# Designing a nanobody against a Neocallimastigaceae mitogen-activated protein kinase

Target, the kinase or possibly one domain of it: MDIQKEFDNIISKTQGLQAIIVSDKDGVILIQSTNPAFSLNNIDSSLSTSFAVACDQIGKIGLSKNKSITTFYKYHQMIQFNYNPLIITFIADKNANTGYLLNIGNDFEKPLSAIANSIVNSENNNYNNKQ

Starting nanobody, numbered sequentially along the chain: QVQLVESGGGLVQAGGSLRLSCAASGSNFYVLKSGWYRQAPGKQRELVATITSGGDTDYADSVKGRFTISRDNAKNTVYLQMNSLKPEDTAVYYCRHAVIYSNSIPGYWGQGTQVTVSS

Here is the predicted structure of the unmutated complex.
Amino acid sequence: MDIQKEFDNIISKTQGLQAIIVSDKDGVILIQSTNPAFSLNNIDSSLSTSFAVACDQIGKIGLSKNKSITTFYKYHQMIQFNYNPLIITFIADKNANTGYLLNIGNDFEKPLSAIANSIVNSENNNYNNKQ
Amino acid sequence: QVQLVESGGGLVQAGGSLRLSCAASGSNFYVLKSGWYRQAPGKQRELVATITSGGDTDYADSVKGRFTISRDNAKNTVYLQMNSLKPEDTAVYYCRHAVIYSNSIPGYWGQGTQVTVSS
């Protein structure tokens, strides 16, 4: 499965979405997909580590686990989703539909789960021994 | 590249216990879901247990209550604790991982470890 292609497709079909980044809580970037026209040279591990710290601190308020944090900048918005231990980060135009982006992000486990299930739960998966 | 190495197999008397390990090594990877399969001589490979990165587990009916799958994220290792072993549990045991790696979600197999349960 080429997850890069799936993420590129989501970006192309979602008005204003510029980047999807999947990382762990230590800041290791595992998947990165960006709109070719989008250029942000400082996407790095601090993106994920700052979110992990924020989630930990905000969790102390007692409203259960934090699910996501949205931050707004002059020209962009950023939405990060807590899929502990994974962090999914969307970077989008300021005027992109935040509610629609939240809906995509809140359902993001489904495609990952489906791929993982097809790999692990297949009893006749001898083809993968060649990779 | 991600590599999987099973260990912990061997010969054990019926009623005994074994703990299998599947260590994943490499850089910049994350295990999404793991499973243990087994293949007895002359039989098809069958799924025994699965565990997601979130800790959700599932088991084949033949091993429920006797086998426990677990994972240690710090060591990138998945375990299969096998208790109350029966001769029917004799098989080569393989781990299977779905892994986020290199902008992809590949599947990996371990090489297998033999478990033999004598009556």

All structures and binding outcomes here are computed predictions, not experimental measurements.

## Variant 1: Tyr30Phe and Ser104Arg

The binder's Tyr30, in CDR1, rests against target Leu30, Pro85 and Leu86. Its Ser104, in CDR3, grazes target Met1 and Ile3. Are these mutations expected to enhance or reduce affinity?

Result: They are expected to enhance it, and this variant becomes the running best.

Phe30 keeps all three partners, Arg104 only brushes Ile3, and the binder's framework Leu47 gains contact with target Asn121. A ring without a hydroxyl may suit the nonpolar patch, but neither mutation can be credited alone.

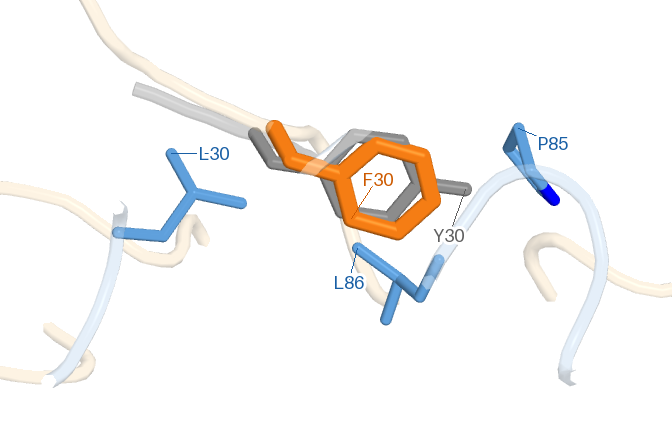
Tyr30Phe beside target Leu30, Pro85 and Leu86, with the old side chain gray, the new one orange and target residues blue. Dashes in these pictures mark polar contacts in a single prediction; a bond that most other predictions lack is treated as absent in the text.

## Variant 2: Leu32Phe

The binder's Leu32, in CDR1, lies against Ala116 on a target helix. How does the phenylalanine variant stack up against the running best on predicted binding?

Result: It falls far behind.

No reliable bound structure emerges. Both side chains are hydrophobic, so size or shape is the likelier problem.

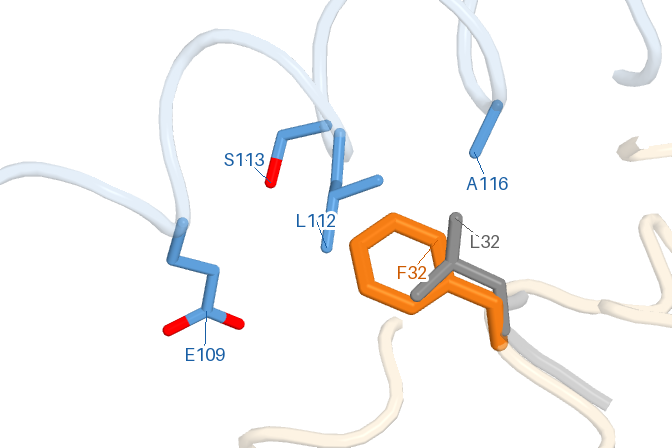
Leu32Phe with target Glu109, Leu112, Ser113 and Ala116.

## Variant 3: Leu32Tyr and Gly35Val

In the binder's CDR1, Leu32 meets target Ala116, while Gly35 skims target Val120. With both mutations, would predicted binding get stronger?

Result: No, it would weaken sharply.

The complex cannot be modelled with confidence. Both mutations add bulk near the same helix, and either could be responsible.

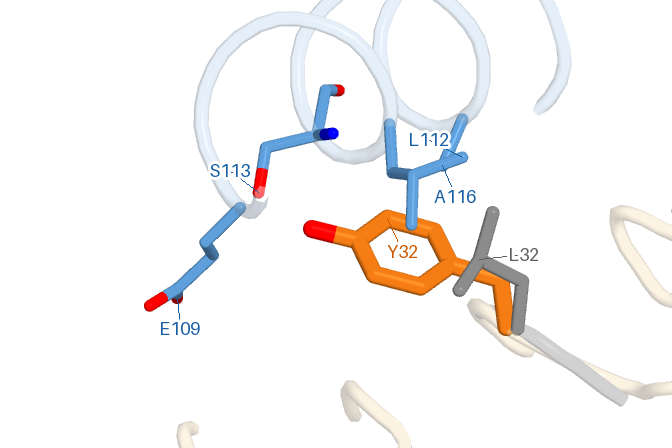
Leu32Tyr, laid onto the earlier design's pose, with target Glu109, Leu112, Ser113 and Ala116.

## Variant 4: Gly35Lys and Asn103Met

The binder's Gly35 makes only glancing contact with target Val120. Its Asn103, in CDR3, hydrogen-bonds to target Gln4 and the backbone of Gln32, and pairs backbone to backbone with Leu30. What is the predicted binding verdict?

Result: Unfavorable, with much weaker binding predicted.

There is no trustworthy pose to inspect. Methionine cannot reproduce an amide's hydrogen bonds, and lysine adds length and charge where there was no side chain. Either might be costly.

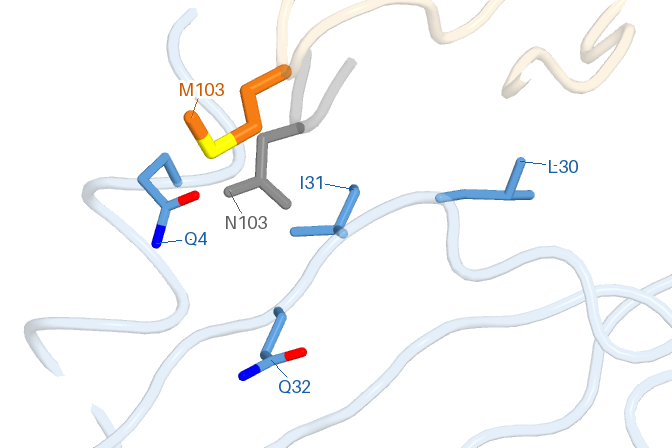
Asn103Met with target Gln4, Leu30, Ile31 and Gln32.

## Variant 5: Gly35Met

Now the binder's Gly35, at the fringe of target Val120, changes alone. Would you expect methionine to loosen the binder's hold?

Result: Yes, the predicted hold loosens greatly.

Its placement on the target becomes uncertain. Valine, lysine and methionine differ in chemistry, yet all appear in much poorer variants, suggesting little room here. Only methionine shows this in isolation.

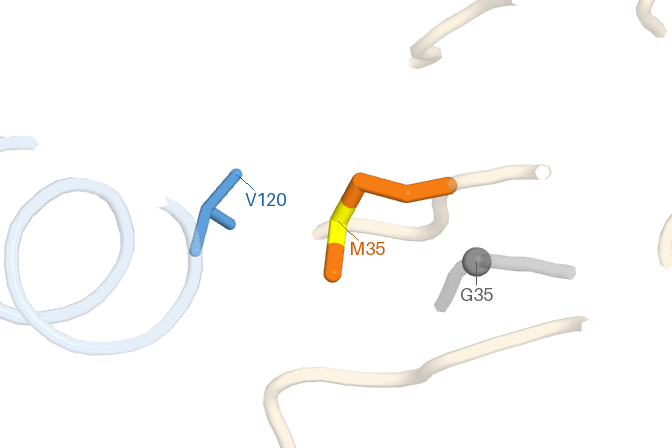
Gly35Met beside target Val120.

## Variant 6: Ser34Lys and His97Lys

The binder's Ser34, in CDR1, lightly touches target Val120, and its His97, in CDR3, brushes Ile119 and Val120. Are two lysines expected to raise or lower affinity?

Result: They are expected to lower it greatly.

No dependable complex is obtained. Long, charged side chains may be hard to accommodate near this hydrophobic stretch, though their effects cannot be separated.

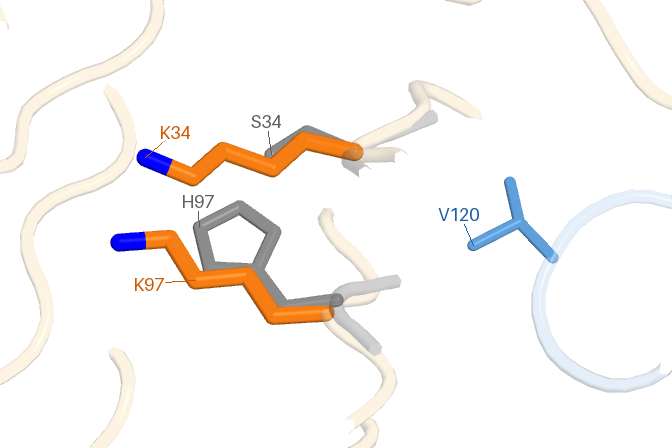
His97Lys and Ser34Lys, laid onto the earlier design's pose, with target Val120.

## Variant 7: Ile105Leu

The binder's Ile105, in CDR3, nestles against target Ile3 and Ile115. Where does the leucine variant stand against the running best on predicted binding?

Result: It stands behind.

Leu105 keeps both partners, but the binder's framework loses Tyr37's hydrogen bond to target Asn125 and Leu47's contact with Asn121. Moving the side chain's branch point may shift how the nanobody sits.

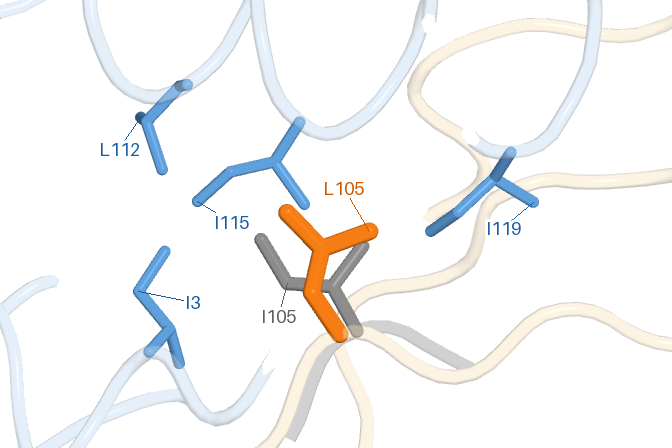
Ile105Leu with target Ile3, Leu112, Ile115 and Ile119.

## Variant 8: Ser34Ala

The binder's Ser34 is only just in contact with target Val120. If it became alanine, would predicted binding get stronger?

Result: Yes, it would. This becomes the running best, keeping Phe30 and Arg104 as well.

Ala34 touches Val120 just as lightly, while the binder's framework Arg45 gains a backbone-to-backbone hydrogen bond with target Asn126. Local contacts do not explain the gain. A small nonpolar side chain may support the binder's own structure better.

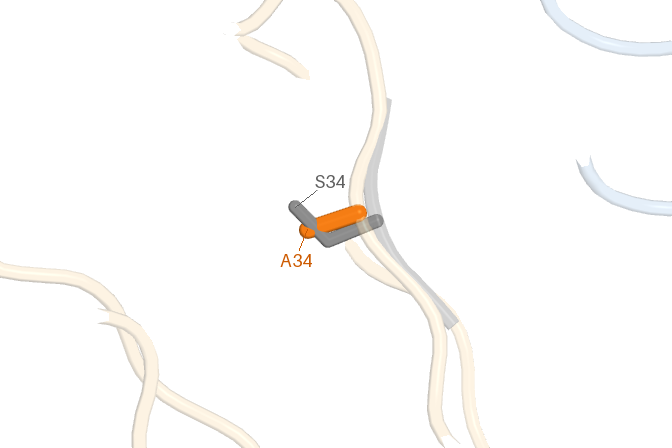
Ser34Ala, with no target residue close enough to be drawn.

## Variant 9: Ser53Arg and Ser102Ala

The binder's Ser53, in CDR2, grazes target Pro85, and its Ser102, in CDR3, grazes target Leu30. What is the verdict on predicted binding?

Result: Strongly unfavorable, so the running best stays.

Arg53 forms a salt bridge with target Glu109, hydrogen-bonds to the backbones of Tyr83 and Asn84, and leans on Tyr83 and Pro85. Ala102 has no lasting target contact, and the binder's Leu32 loses its contact with target Leu112. The new bonds may not repay the cost of burying polar groups, although Ala102 could also be responsible.

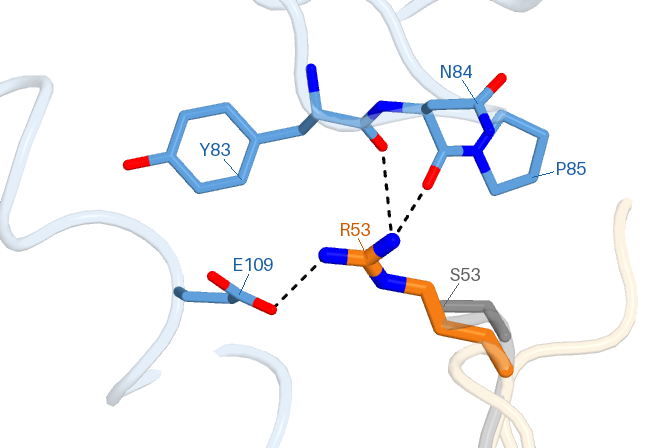
Ser53Arg with target Tyr83, Asn84, Pro85 and Glu109.

## Variant 10: Leu32Phe and Ser53Arg

In the running best, the binder's Leu32 sits against target Leu112 and Ala116, and its Ser53 skims Pro85. Would you expect this pair to loosen the hold?

Result: Yes, it is predicted to loosen a great deal.

Phe32 adds contact with target Glu109, Arg53 repeats its salt bridge and hydrogen bonds, and the binder's Tyr37 meets target Val120. However, binder Phe30 loses target Leu30, and binder Arg45 loses its bond to Asn126. The larger side chains may gain contacts by displacing better ones.

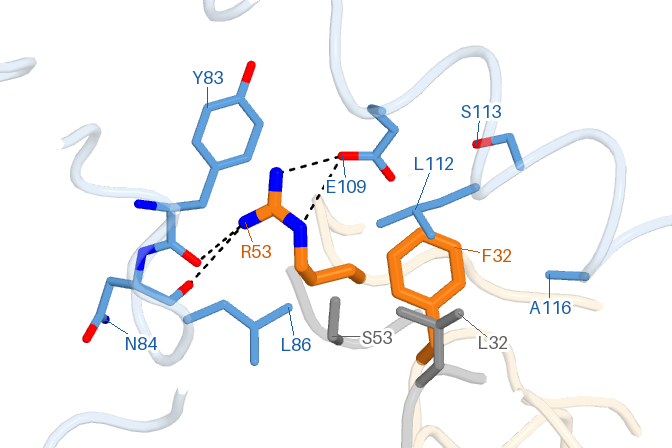
Leu32Phe and Ser53Arg with target Tyr83, Asn84, Leu86, Glu109, Leu112, Ser113 and Ala116.

## Variant 11: Leu32Phe and Ala34Gly

The binder's Leu32 contacts target Leu112 and Ala116, while its Ala34 brushes Val120. Is enlarging one and shrinking the other expected to enhance or reduce affinity?

Result: It is expected to reduce affinity substantially.

Phe32 additionally reaches target Leu86, Gly34 still skims Val120, and the binder's Thr50 gains contact with Val120. These contacts do not explain the drop. An awkward ring, a more flexible backbone or both could contribute.

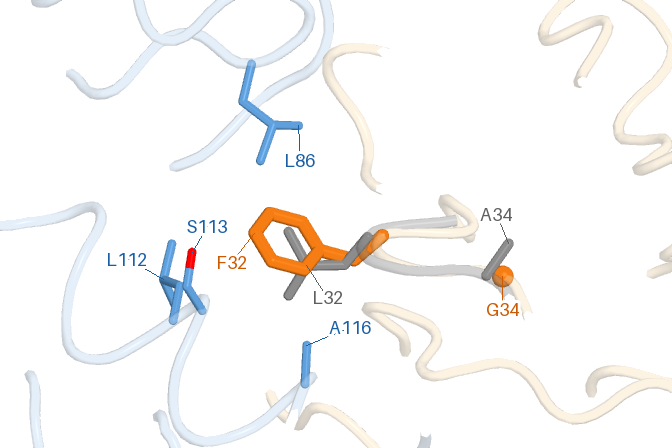
Leu32Phe and Ala34Gly with target Leu86, Leu112, Ser113 and Ala116.

## Variant 12: Arg96Ser

The binder's Arg96, in CDR3, hydrogen-bonds to the backbone of target Ile119. How does serine compare with the running best on predicted binding?

Result: It trails by a wide margin.

The binding mode is no longer clear. Serine is probably too short to reach that backbone, which suggests that arginine acts as an anchor.

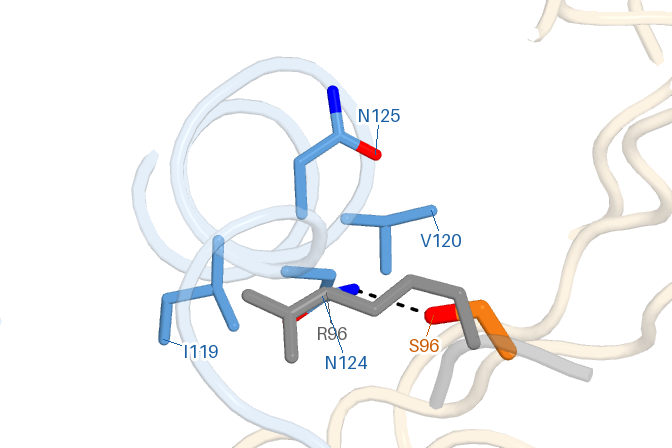
Arg96Ser with target Ile119, Val120, Asn124 and Asn125.

## Variant 13: Leu32Phe

The binder's Leu32, against target Leu112 and Ala116, changes alone again, this time with Ala34 present. Would predicted binding get stronger?

Result: No, it would weaken instead.

Phe32 keeps both partners and adds target Leu86, so leucine's advantage probably lies in shape. The loss is smaller than in variants 10 and 11, suggesting that Arg53 and Gly34 each add a cost alongside Phe32.

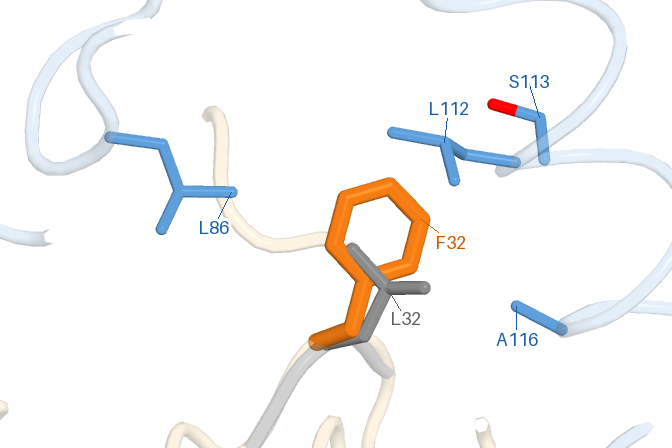
Leu32Phe with target Leu86, Leu112, Ser113 and Ala116.

## Variant 14: Ala98Phe

The binder's Ala98, in CDR3, fits against target Ala116 and Ile119. What is the predicted binding verdict on phenylalanine?

Result: Unfavorable, by a large margin.

No convincing docked arrangement remains. Where a methyl group already reaches the helix, a ring probably forces the surfaces apart.

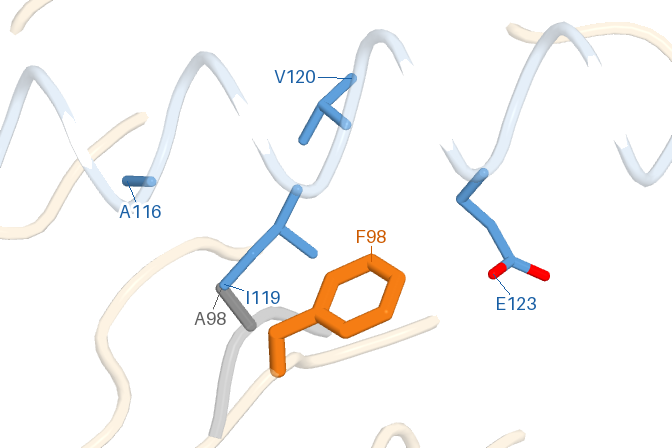
Ala98Phe with target Ala116, Ile119, Val120 and Glu123.

## Variant 15: Asn103His

The binder's Asn103 hydrogen-bonds to the backbones of target Leu30 and Gln32. Would you expect histidine to loosen the hold?

Result: Yes, the predicted hold loosens.

His103 loses both bonds and only grazes target Ile3, Leu30 and Ile31. CDR1 contacts shift too: binder Asn28 trades target Val28 for a hydrogen bond to Asp24, binder Phe30 trades Leu30 and Pro85 for Tyr83, and binder Leu32 gains Glu109. Asparagine's compact amide probably fits this strand in a way histidine cannot.

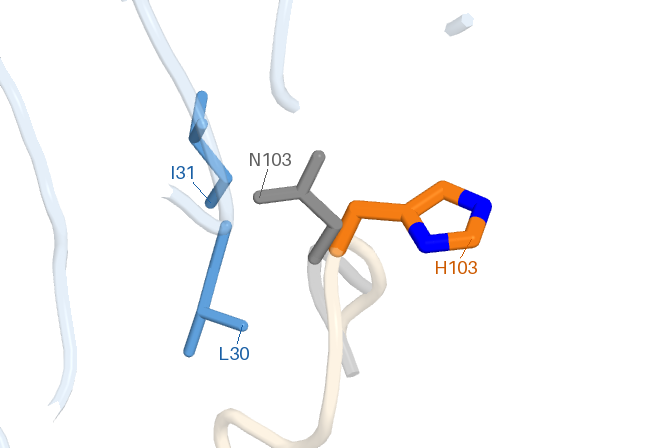
Asn103His, with the old binder laid onto the new pose, beside target Leu30 and Ile31.

## The final design

The overall best is variant 8, carrying Tyr30Phe, Ser34Ala and Ser104Arg: QVQLVESGGGLVQAGGSLRLSCAASGSNFFVLKAGWYRQAPGKQRELVATITSGGDTDYADSVKGRFTISRDNAKNTVYLQMNSLKPEDTAVYYCRHAVIYSNRIPGYWGQGTQVTVSS

It is predicted to bind far better than the starting nanobody, with moderate confidence in the modelled interface.

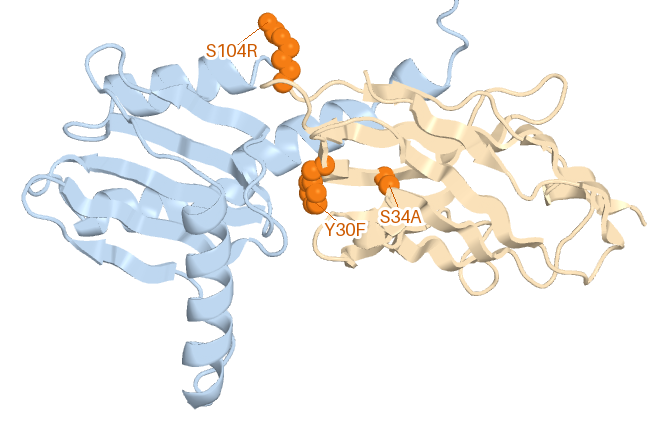
The whole final complex, with the target pale blue, the binder pale orange and side chains that differ from the start as orange spheres.

## What this target wants from a binder

The predictions favor closely fitted hydrophobic side chains: binder Leu32 on target Leu112 and Ala116, Ala98 on Ala116 and Ile119, and Ile105 on Ile3 and Ile115. Binder Phe30 suits the patch of Leu30, Pro85 and Leu86, though its benefit is not separated from that of Arg104. Positions 34 and 35 do best small, as alanine and glycine.

They also favor keeping the binder's long Arg96 and compact Asn103, which hydrogen-bond to the target's backbone. Other modelled contacts go untested, including binder Lys33 with Asn117 and Asn121, Ile100 with Leu30 and Ile31, and framework Tyr37, Gln44, Arg45, Leu47 and Trp109 along target residues 120 to 127.

The predictions argue against aromatic rings at binder positions 32 and 98, bulk at 35, serine at 96, histidine at 103 and leucine at 105. Lysines at 34 and 97 and arginine at 53 are also suspect, though seen only in combinations. On this target, extra contacts often accompany weaker predicted binding, and fit appears to matter more.